User: My target is 5-hydroxyisourate hydrolase from the Burkholderia cepacia complex.

Target sequence: MTGISTHLLDVTSGKPIVGVRIELFDLDARPPVLVARAASNADGRNDAPMMSGDLARSGTFELRFHLGAYFTAPDALLDVVAVRFTVTDPAQHYHVPLLCTPWYASVYRGS

Starting minibinder sequence: MTIRLDENHAIILPEDISRAKRIEALKKIIAHLESPKIKNIYKQEDHGGEEARRILERIRRLNLRALRRLLREARA

This is the structural model for those sequences.
Amino acid sequence: MTGISTHLLDVTSGKPIVGVRIELFDLDARPPVLVARAASNADGRNDAPMMSGDLARSGTFELRFHLGAYFTAPDALLDVVAVRFTVTDPAQHYHVPLLCTPWYASVYRGS
Amino acid sequence: MTIRLDENHAIILPEDISRAKRIEALKKIIAHLESPKIKNIYKQEDHGGEEARRILERIRRLNLRALRRLLREARA
């Protein structure tokens, strides 16, 4: 399986983050080019892998998570969280989960 | 602001906020991650059992170490 997937978890509530706009940019292009978009579903995931199959390619990419629409409390600090990563083998699947609070995010690359 | 903790792990903090706001945010995050509630939240989440909980606990510890360092640096 190729392409890019994510999983958004609200670690303050323990619930998946639903309805967040996700954009994938190709940073090798100048200016960067939007190459895919998704929204987090009821499980906090994108329904289908981004940039999969014939669209898969190596390069430097950036996921942008529009968390400001989800974390609306007055003390929330996040709006757009950007995660840059490199795809060295486009035949692999890249899973990039995001653990979120209103004040910071933590990202790790799952296997 | 992205702070890489290792090859596969980073934290992302808000940018363009005052030093006072950064200190306040760091204190809130640290208090949350230290709270007994975080362990209960990890237990009830749908991450598929014991291995997922171990990964999340390791991430919590790594985040706490980095956030505590950043708080010390911001106060200096």

Where does the binder sit?

Advisor: It pairs a strand with target residues Ala105 to Arg109, while its helices cover neighbouring strands and loops. All structures and outcomes here are predicted, and none rests on measurement.

User: The binder's strand residue Ala10 forms a backbone hydrogen bond with target Val107. If the binder carried Ala10Gly, would binding get stronger?

Advisor: No, predicted binding stays about the same, so the start remains the running best. Glycine keeps that bond, which needs no side chain.

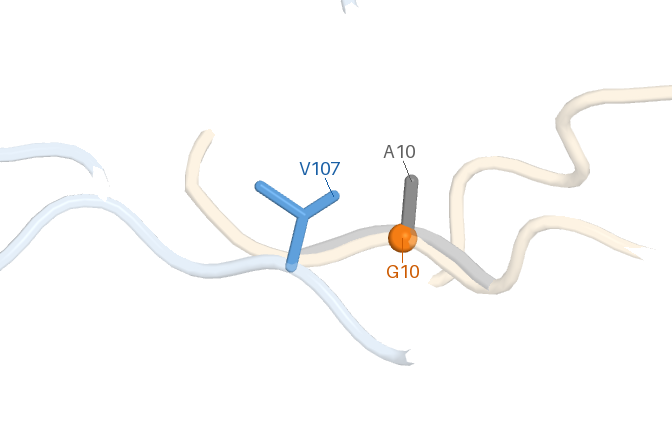
Ala10Gly beside target Val107, with the old side chain gray, the new residue orange and the target blue. Each close-up shows one of several predicted models, with close polar atoms joined by dashes; the text follows the consensus of the predictions, so the two can differ.

User: Ile29, in the binder's first helix, rests against target Trp103 and Tyr104. What does Ile29Leu do to affinity?

Advisor: It reduces predicted affinity. Leucine keeps target Tyr104 but trades Trp103 for Thr101, suggesting that isoleucine's shape better fits the aromatic pair.

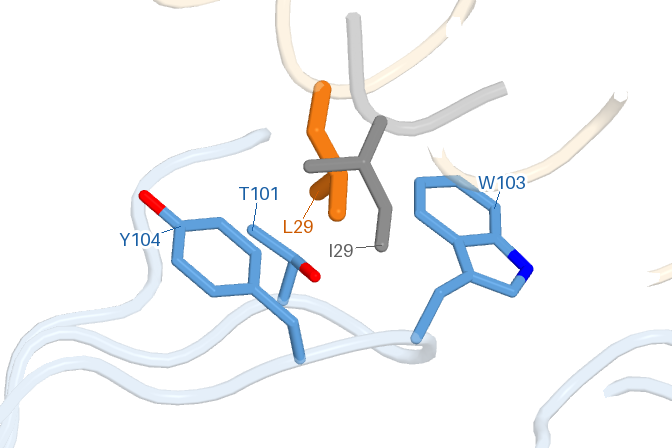
Ile29Leu with target Thr101, Trp103 and Tyr104.

User: The binder's loop residue Asn8 bonds backbone to backbone with target Arg109. Is the binder improved by Asn8Ile?

Advisor: It appears not; modelled binding is far worse. The bond disappears and the binder shifts, leaving isoleucine just grazing target Val107 to Arg109. Asparagine may allow a loop shape that isoleucine resists.

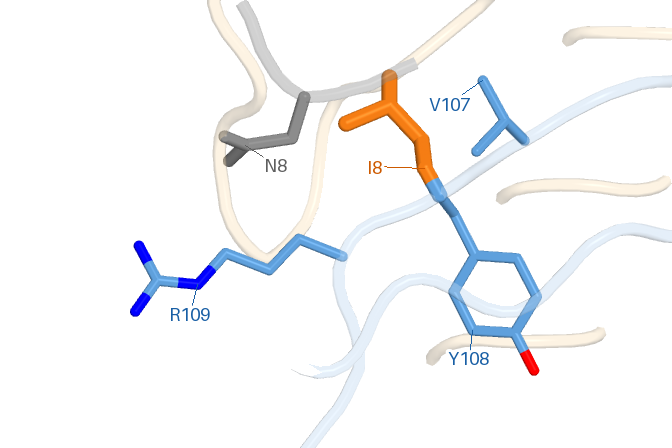
Asn8Ile with target Val107, Tyr108 and Arg109.

User: Lys21, in the binder's first helix, has no lasting target contact. Should Lys21Thr be avoided?

Advisor: No, it greatly boosts predicted binding and joins the running best. Threonine and binder Ile17 now meet target Leu77, and binder Ala25 meets target Trp103. A short, uncharged side chain probably lets this greasy patch close up.

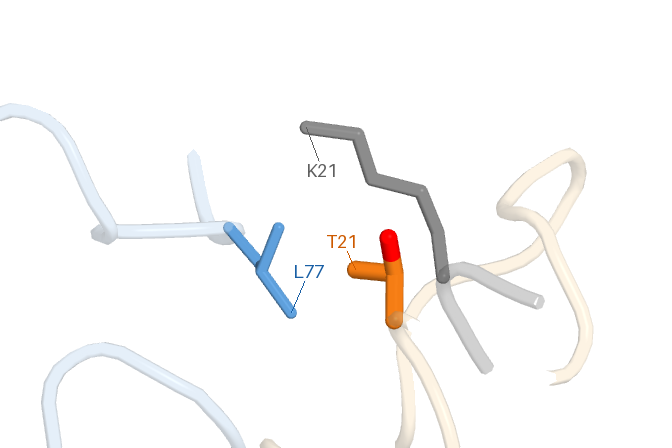
Lys21Thr with target Leu77.

User: Asn63, in the binder's third helix, touches target Tyr104 and hydrogen-bonds to it and Ser106. Should I expect Asn63Asp to boost binding?

Advisor: Yes, a boost is predicted, and the mutation carries forward. Aspartate keeps the same partners, but its charge may strengthen the bonds to their hydroxyls.

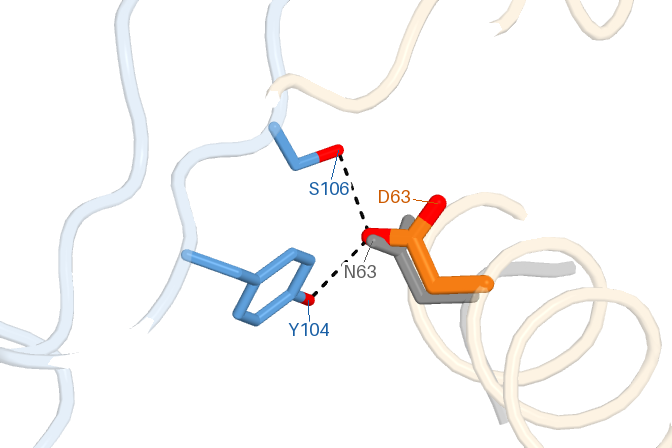
Asn63Asp with target Tyr104 and Ser106.

User: Ile38, in the binder's second helix, only brushes target Val11. Briefly: Ile38Val and binding?

Advisor: No real effect is predicted, so isoleucine stays. Valine settles against target Val11 while binder Ile41 loses it, perhaps an even trade.

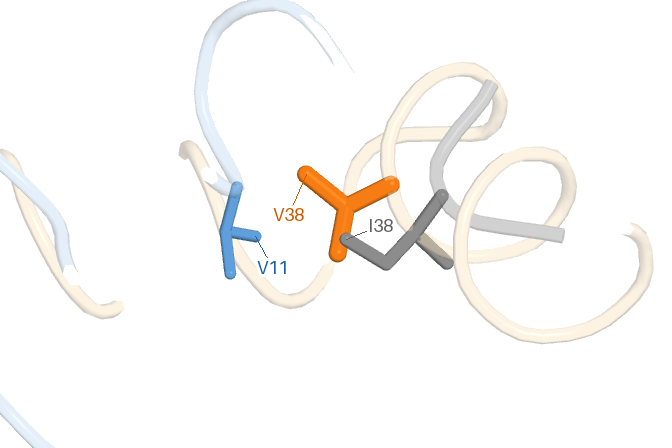
Ile38Val with target Val11.

User: The binder's strand residue Ile11 lies against target Tyr104 and Ser106. Would Ile11Tyr make binding stronger?

Advisor: No, it is predicted to weaken instead. Tyrosine keeps both partners, but binder Ile12 loses target Val107. The rigid ring may disturb the strand's fit.

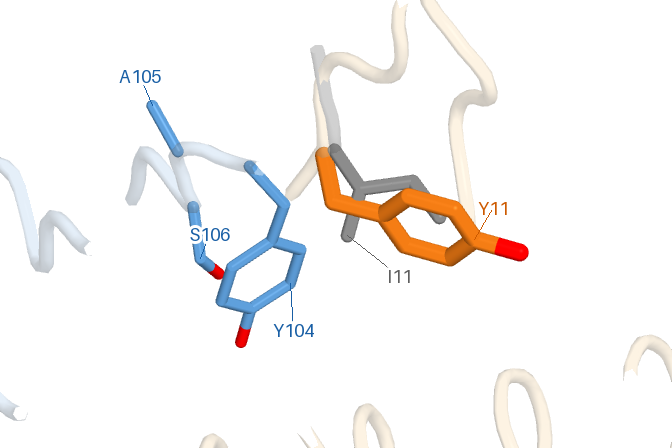
Ile11Tyr with target Tyr104, Ala105 and Ser106.

User: Tyr42, in the binder's second helix, hardly reaches target Val11. What does Tyr42Val do to affinity?

Advisor: It leaves computed affinity about the same, and tyrosine stays. Valine makes no stable target contact, so this position seems to contribute little.

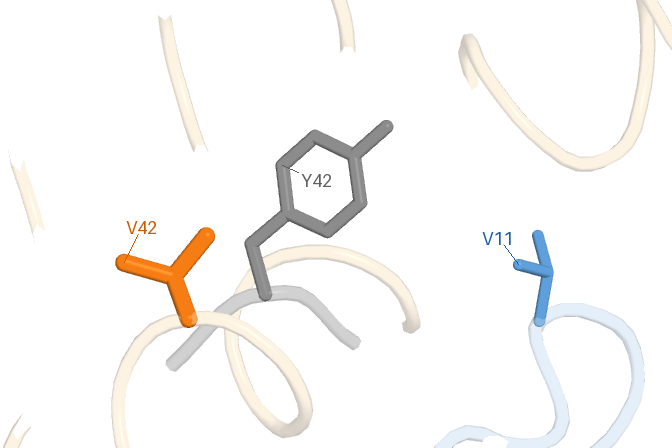
Tyr42Val with target Val11.

User: In that helix, binder Ile38 grazes target Val11, and binder Gln44 skims target Ser13, Gly14 and Lys15. Is the binder improved by Ile38Trp with Gln44Tyr?

Advisor: It appears so; predicted binding improves, and both enter the running best. Tryptophan contacts target Val11 and Leu99, while tyrosine covers target Leu9 and Gly14 to Pro16. The rings probably bury more surface, though this round cannot divide the credit.

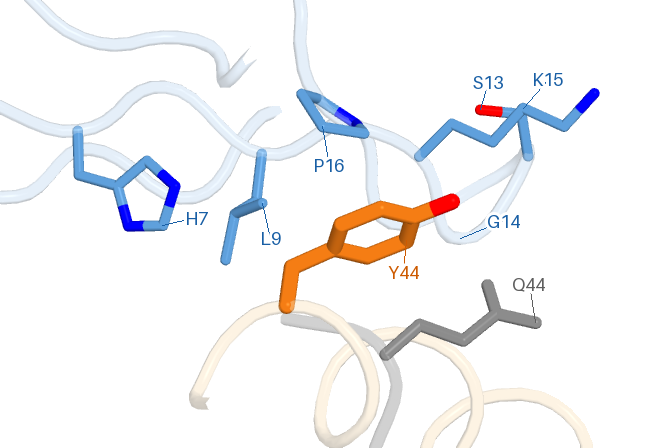
Gln44Tyr with target His7, Leu9 and Ser13 to Pro16.

User: Binder His32, in the first helix, touches target Thr12 and Trp103, and binder Trp38 touches target Val11 and Leu99. Should His32Ala with Trp38Tyr be avoided?

Advisor: Not necessarily; the pair is predicted to be neutral, though it is not kept. Alanine makes only glancing contacts, and tyrosine holds target Val11 without Leu99. Gains elsewhere may compensate, including a salt bridge from binder Asp46 to target Arg45.

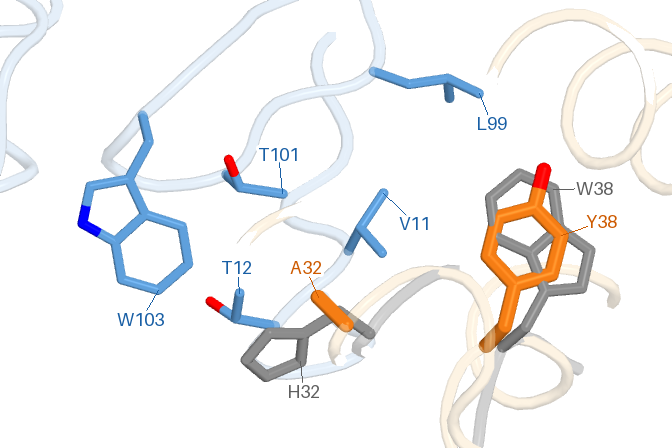
His32Ala and Trp38Tyr with target Val11, Thr12, Leu99, Thr101 and Trp103.

User: Binder Leu33, in the first helix, meets target Tyr104, and binder Ile41, in the second, meets target Gly14. Should I expect Leu33Glu with Ile41Val to boost binding?

Advisor: No, expect a decline. Glutamate hydrogen-bonds to target Tyr104, valine moves to target Leu9, and binder Asp63 loses its packing against target Tyr104. Placing a charge in a greasy spot may be costly, but neither mutation is isolated.

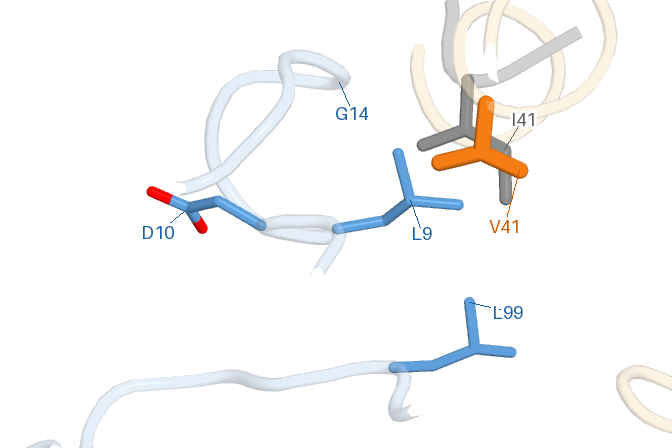
Ile41Val with target Leu9, Asp10, Gly14 and Leu99.

User: Binder Ile29 still sits against target Trp103 and Tyr104. Briefly: Ile29Phe and binding?

Advisor: It severely impairs modelled binding. Like leucine, phenylalanine contacts target Thr101 and Tyr104 but loses Trp103. Packing along the binder's strand also thins, perhaps because the ring crowds the interface.

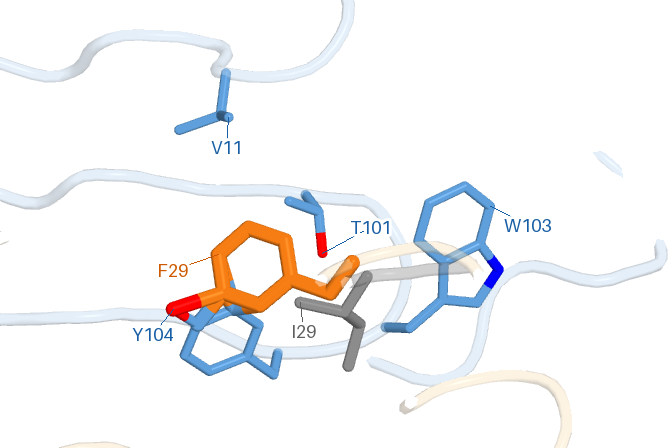
Ile29Phe with target Val11, Thr101, Trp103 and Tyr104.

User: The binder's strand residue Ile12 touches target Val81, Ala105 and Val107, with a backbone bond to Ala105. Would Ile12Lys strengthen binding?

Advisor: No, predicted binding stays about level, so isoleucine remains. Lysine keeps the backbone bond and target Val81, and a new hydrogen bond to the backbone of target Ala82 may offset the lost packing.

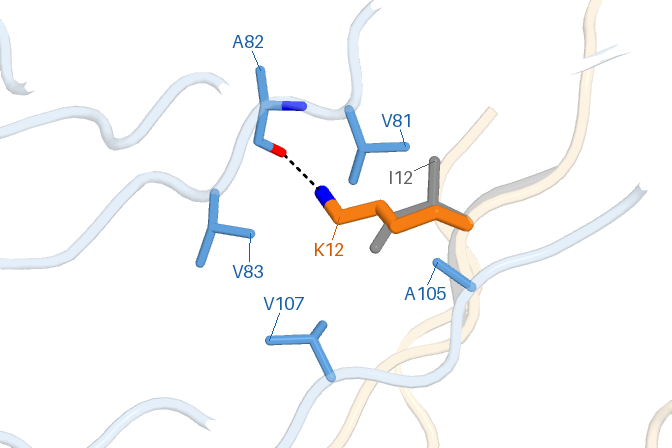
Ile12Lys with target Val81, Ala82, Val83, Ala105 and Val107.

User: Binder Asp63 hydrogen-bonds to target Tyr104 and Ser106. What does Asp63Leu do to affinity?

Advisor: It sharply reduces predicted affinity. Leucine still touches target Tyr104 but makes neither bond, and binder His9 loses its bond to target Ser106. Those hydroxyls probably need a polar partner.

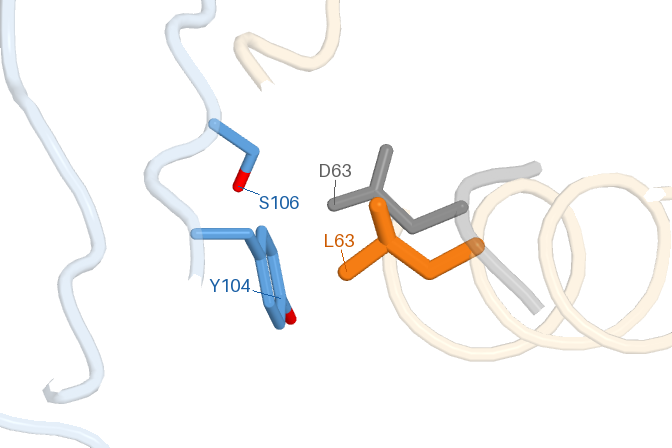
Asp63Leu with target Tyr104 and Ser106.

User: Binder Lys28, in the first helix, forms a salt bridge with target Asp75 and leans on target Trp103, while binder Ile41 touches target Gly14. Is the binder improved by Lys28Val with Ile41Ser?

Advisor: It appears not; computed binding worsens greatly. Valine keeps target Trp103 without the bridge, serine bonds to the backbone of target Val11, and binder Trp38 loses that residue. Lost charge pairing, lost packing or both could be responsible.

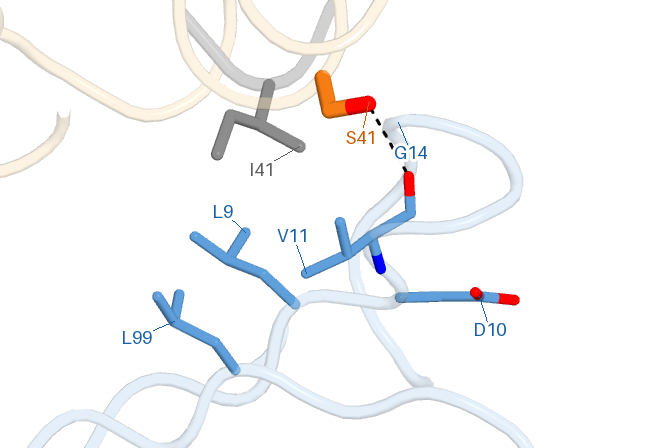
Ile41Ser with target Leu9, Asp10, Val11, Gly14 and Leu99.

User: Binder His32 lies against target Thr12 and Trp103. Should His32Ala alone be avoided?

Advisor: Not necessarily; it is neutral in the predictions, and histidine stays. Alanine only skims target Val11, Thr12 and Thr101, suggesting that the histidine's contacts add little.

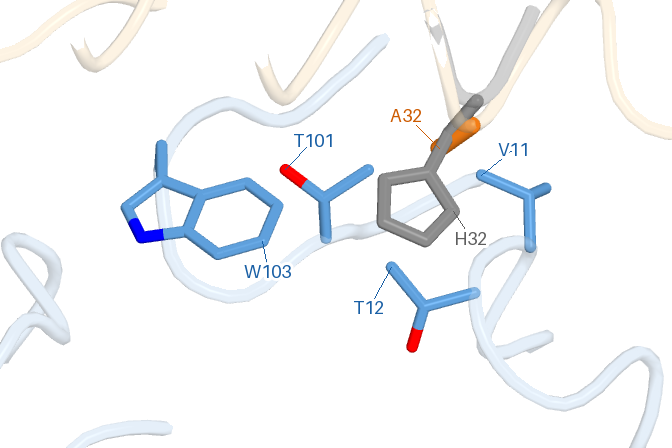
His32Ala with target Val11, Thr12, Thr101 and Trp103.

User: Binder Ile41 rests on target Gly14. Should I expect Ile41Leu to boost binding?

Advisor: No, expect little change, and the running best stands. Leucine adds target Leu9 and Val11, but binder Ile12 loses packing against target Ala105 and Val107, possibly cancelling the gain.

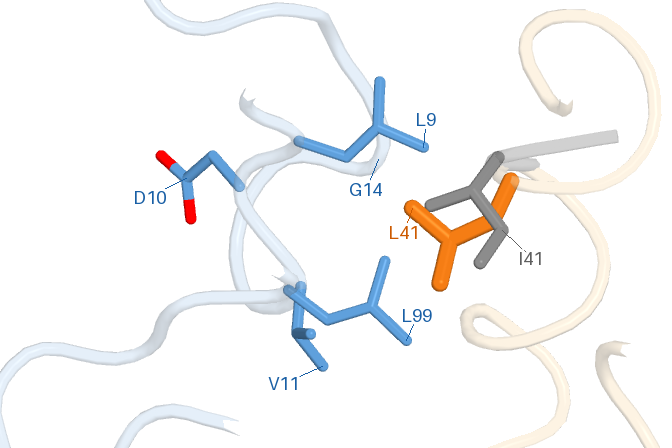
Ile41Leu with target Leu9, Asp10, Val11, Gly14 and Leu99.

User: Binder Ile11 contacts target Tyr104 and Ser106. Briefly: Ile11Met and binding?

Advisor: No appreciable effect is predicted, so it is not kept. Methionine retains only target Tyr104, yet its flexible chain may fit where tyrosine's ring struggles.

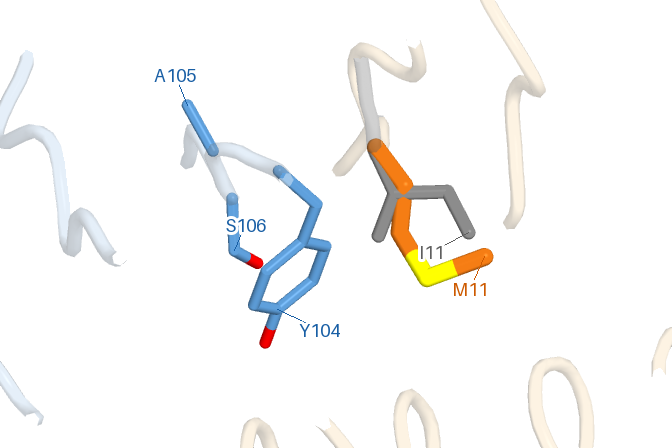
Ile11Met with target Tyr104, Ala105 and Ser106.

User: Which design is best overall?

Advisor: The one carrying Lys21Thr, Ile38Trp, Gln44Tyr and Asn63Asp. Its predicted binding is far better than the start's, with a confidently modelled interface.

Its sequence: MTIRLDENHAIILPEDISRATRIEALKKIIAHLESPKWKNIYKYEDHGGEEARRILERIRRLDLRALRRLLREARA

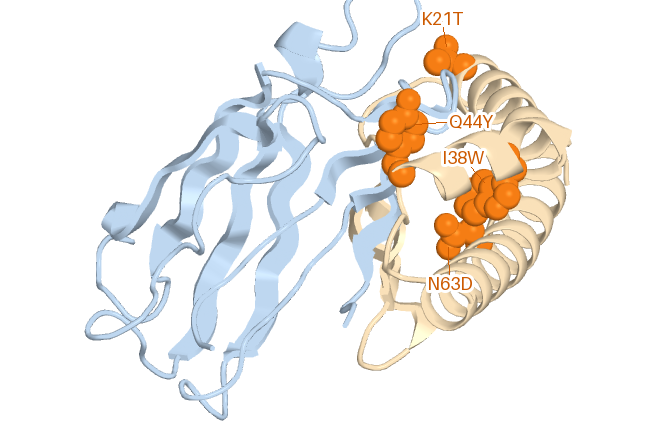
The final complex, with the target pale blue, the binder pale orange and side chains that differ from the start as orange spheres.

User: What does this target want from a binder?

Advisor: The predictions favor backbone pairing from binder positions 8, 10 and 12 to target Arg109, Val107 and Ala105, with asparagine over isoleucine at 8. Around the target's Trp103, Tyr104 and Ser106, they favor isoleucine at binder position 29 and a hydrogen-bond acceptor at 63, where aspartate does best of those tried. They also favor threonine at binder position 21, beside target Leu77, and aromatic rings at binder positions 38 and 44, judged as a pair.

Binder positions 10, 12, 32 and 42 tolerate the mutations tried. The predictions disfavor leucine or phenylalanine at 29, tyrosine at 11 and leucine at 63, along with the pairs Leu33Glu with Ile41Val and Lys28Val with Ile41Ser. That argues for keeping the salt bridge from binder Lys28 to target Asp75, and hydrophobic side chains at binder positions 33 and 41.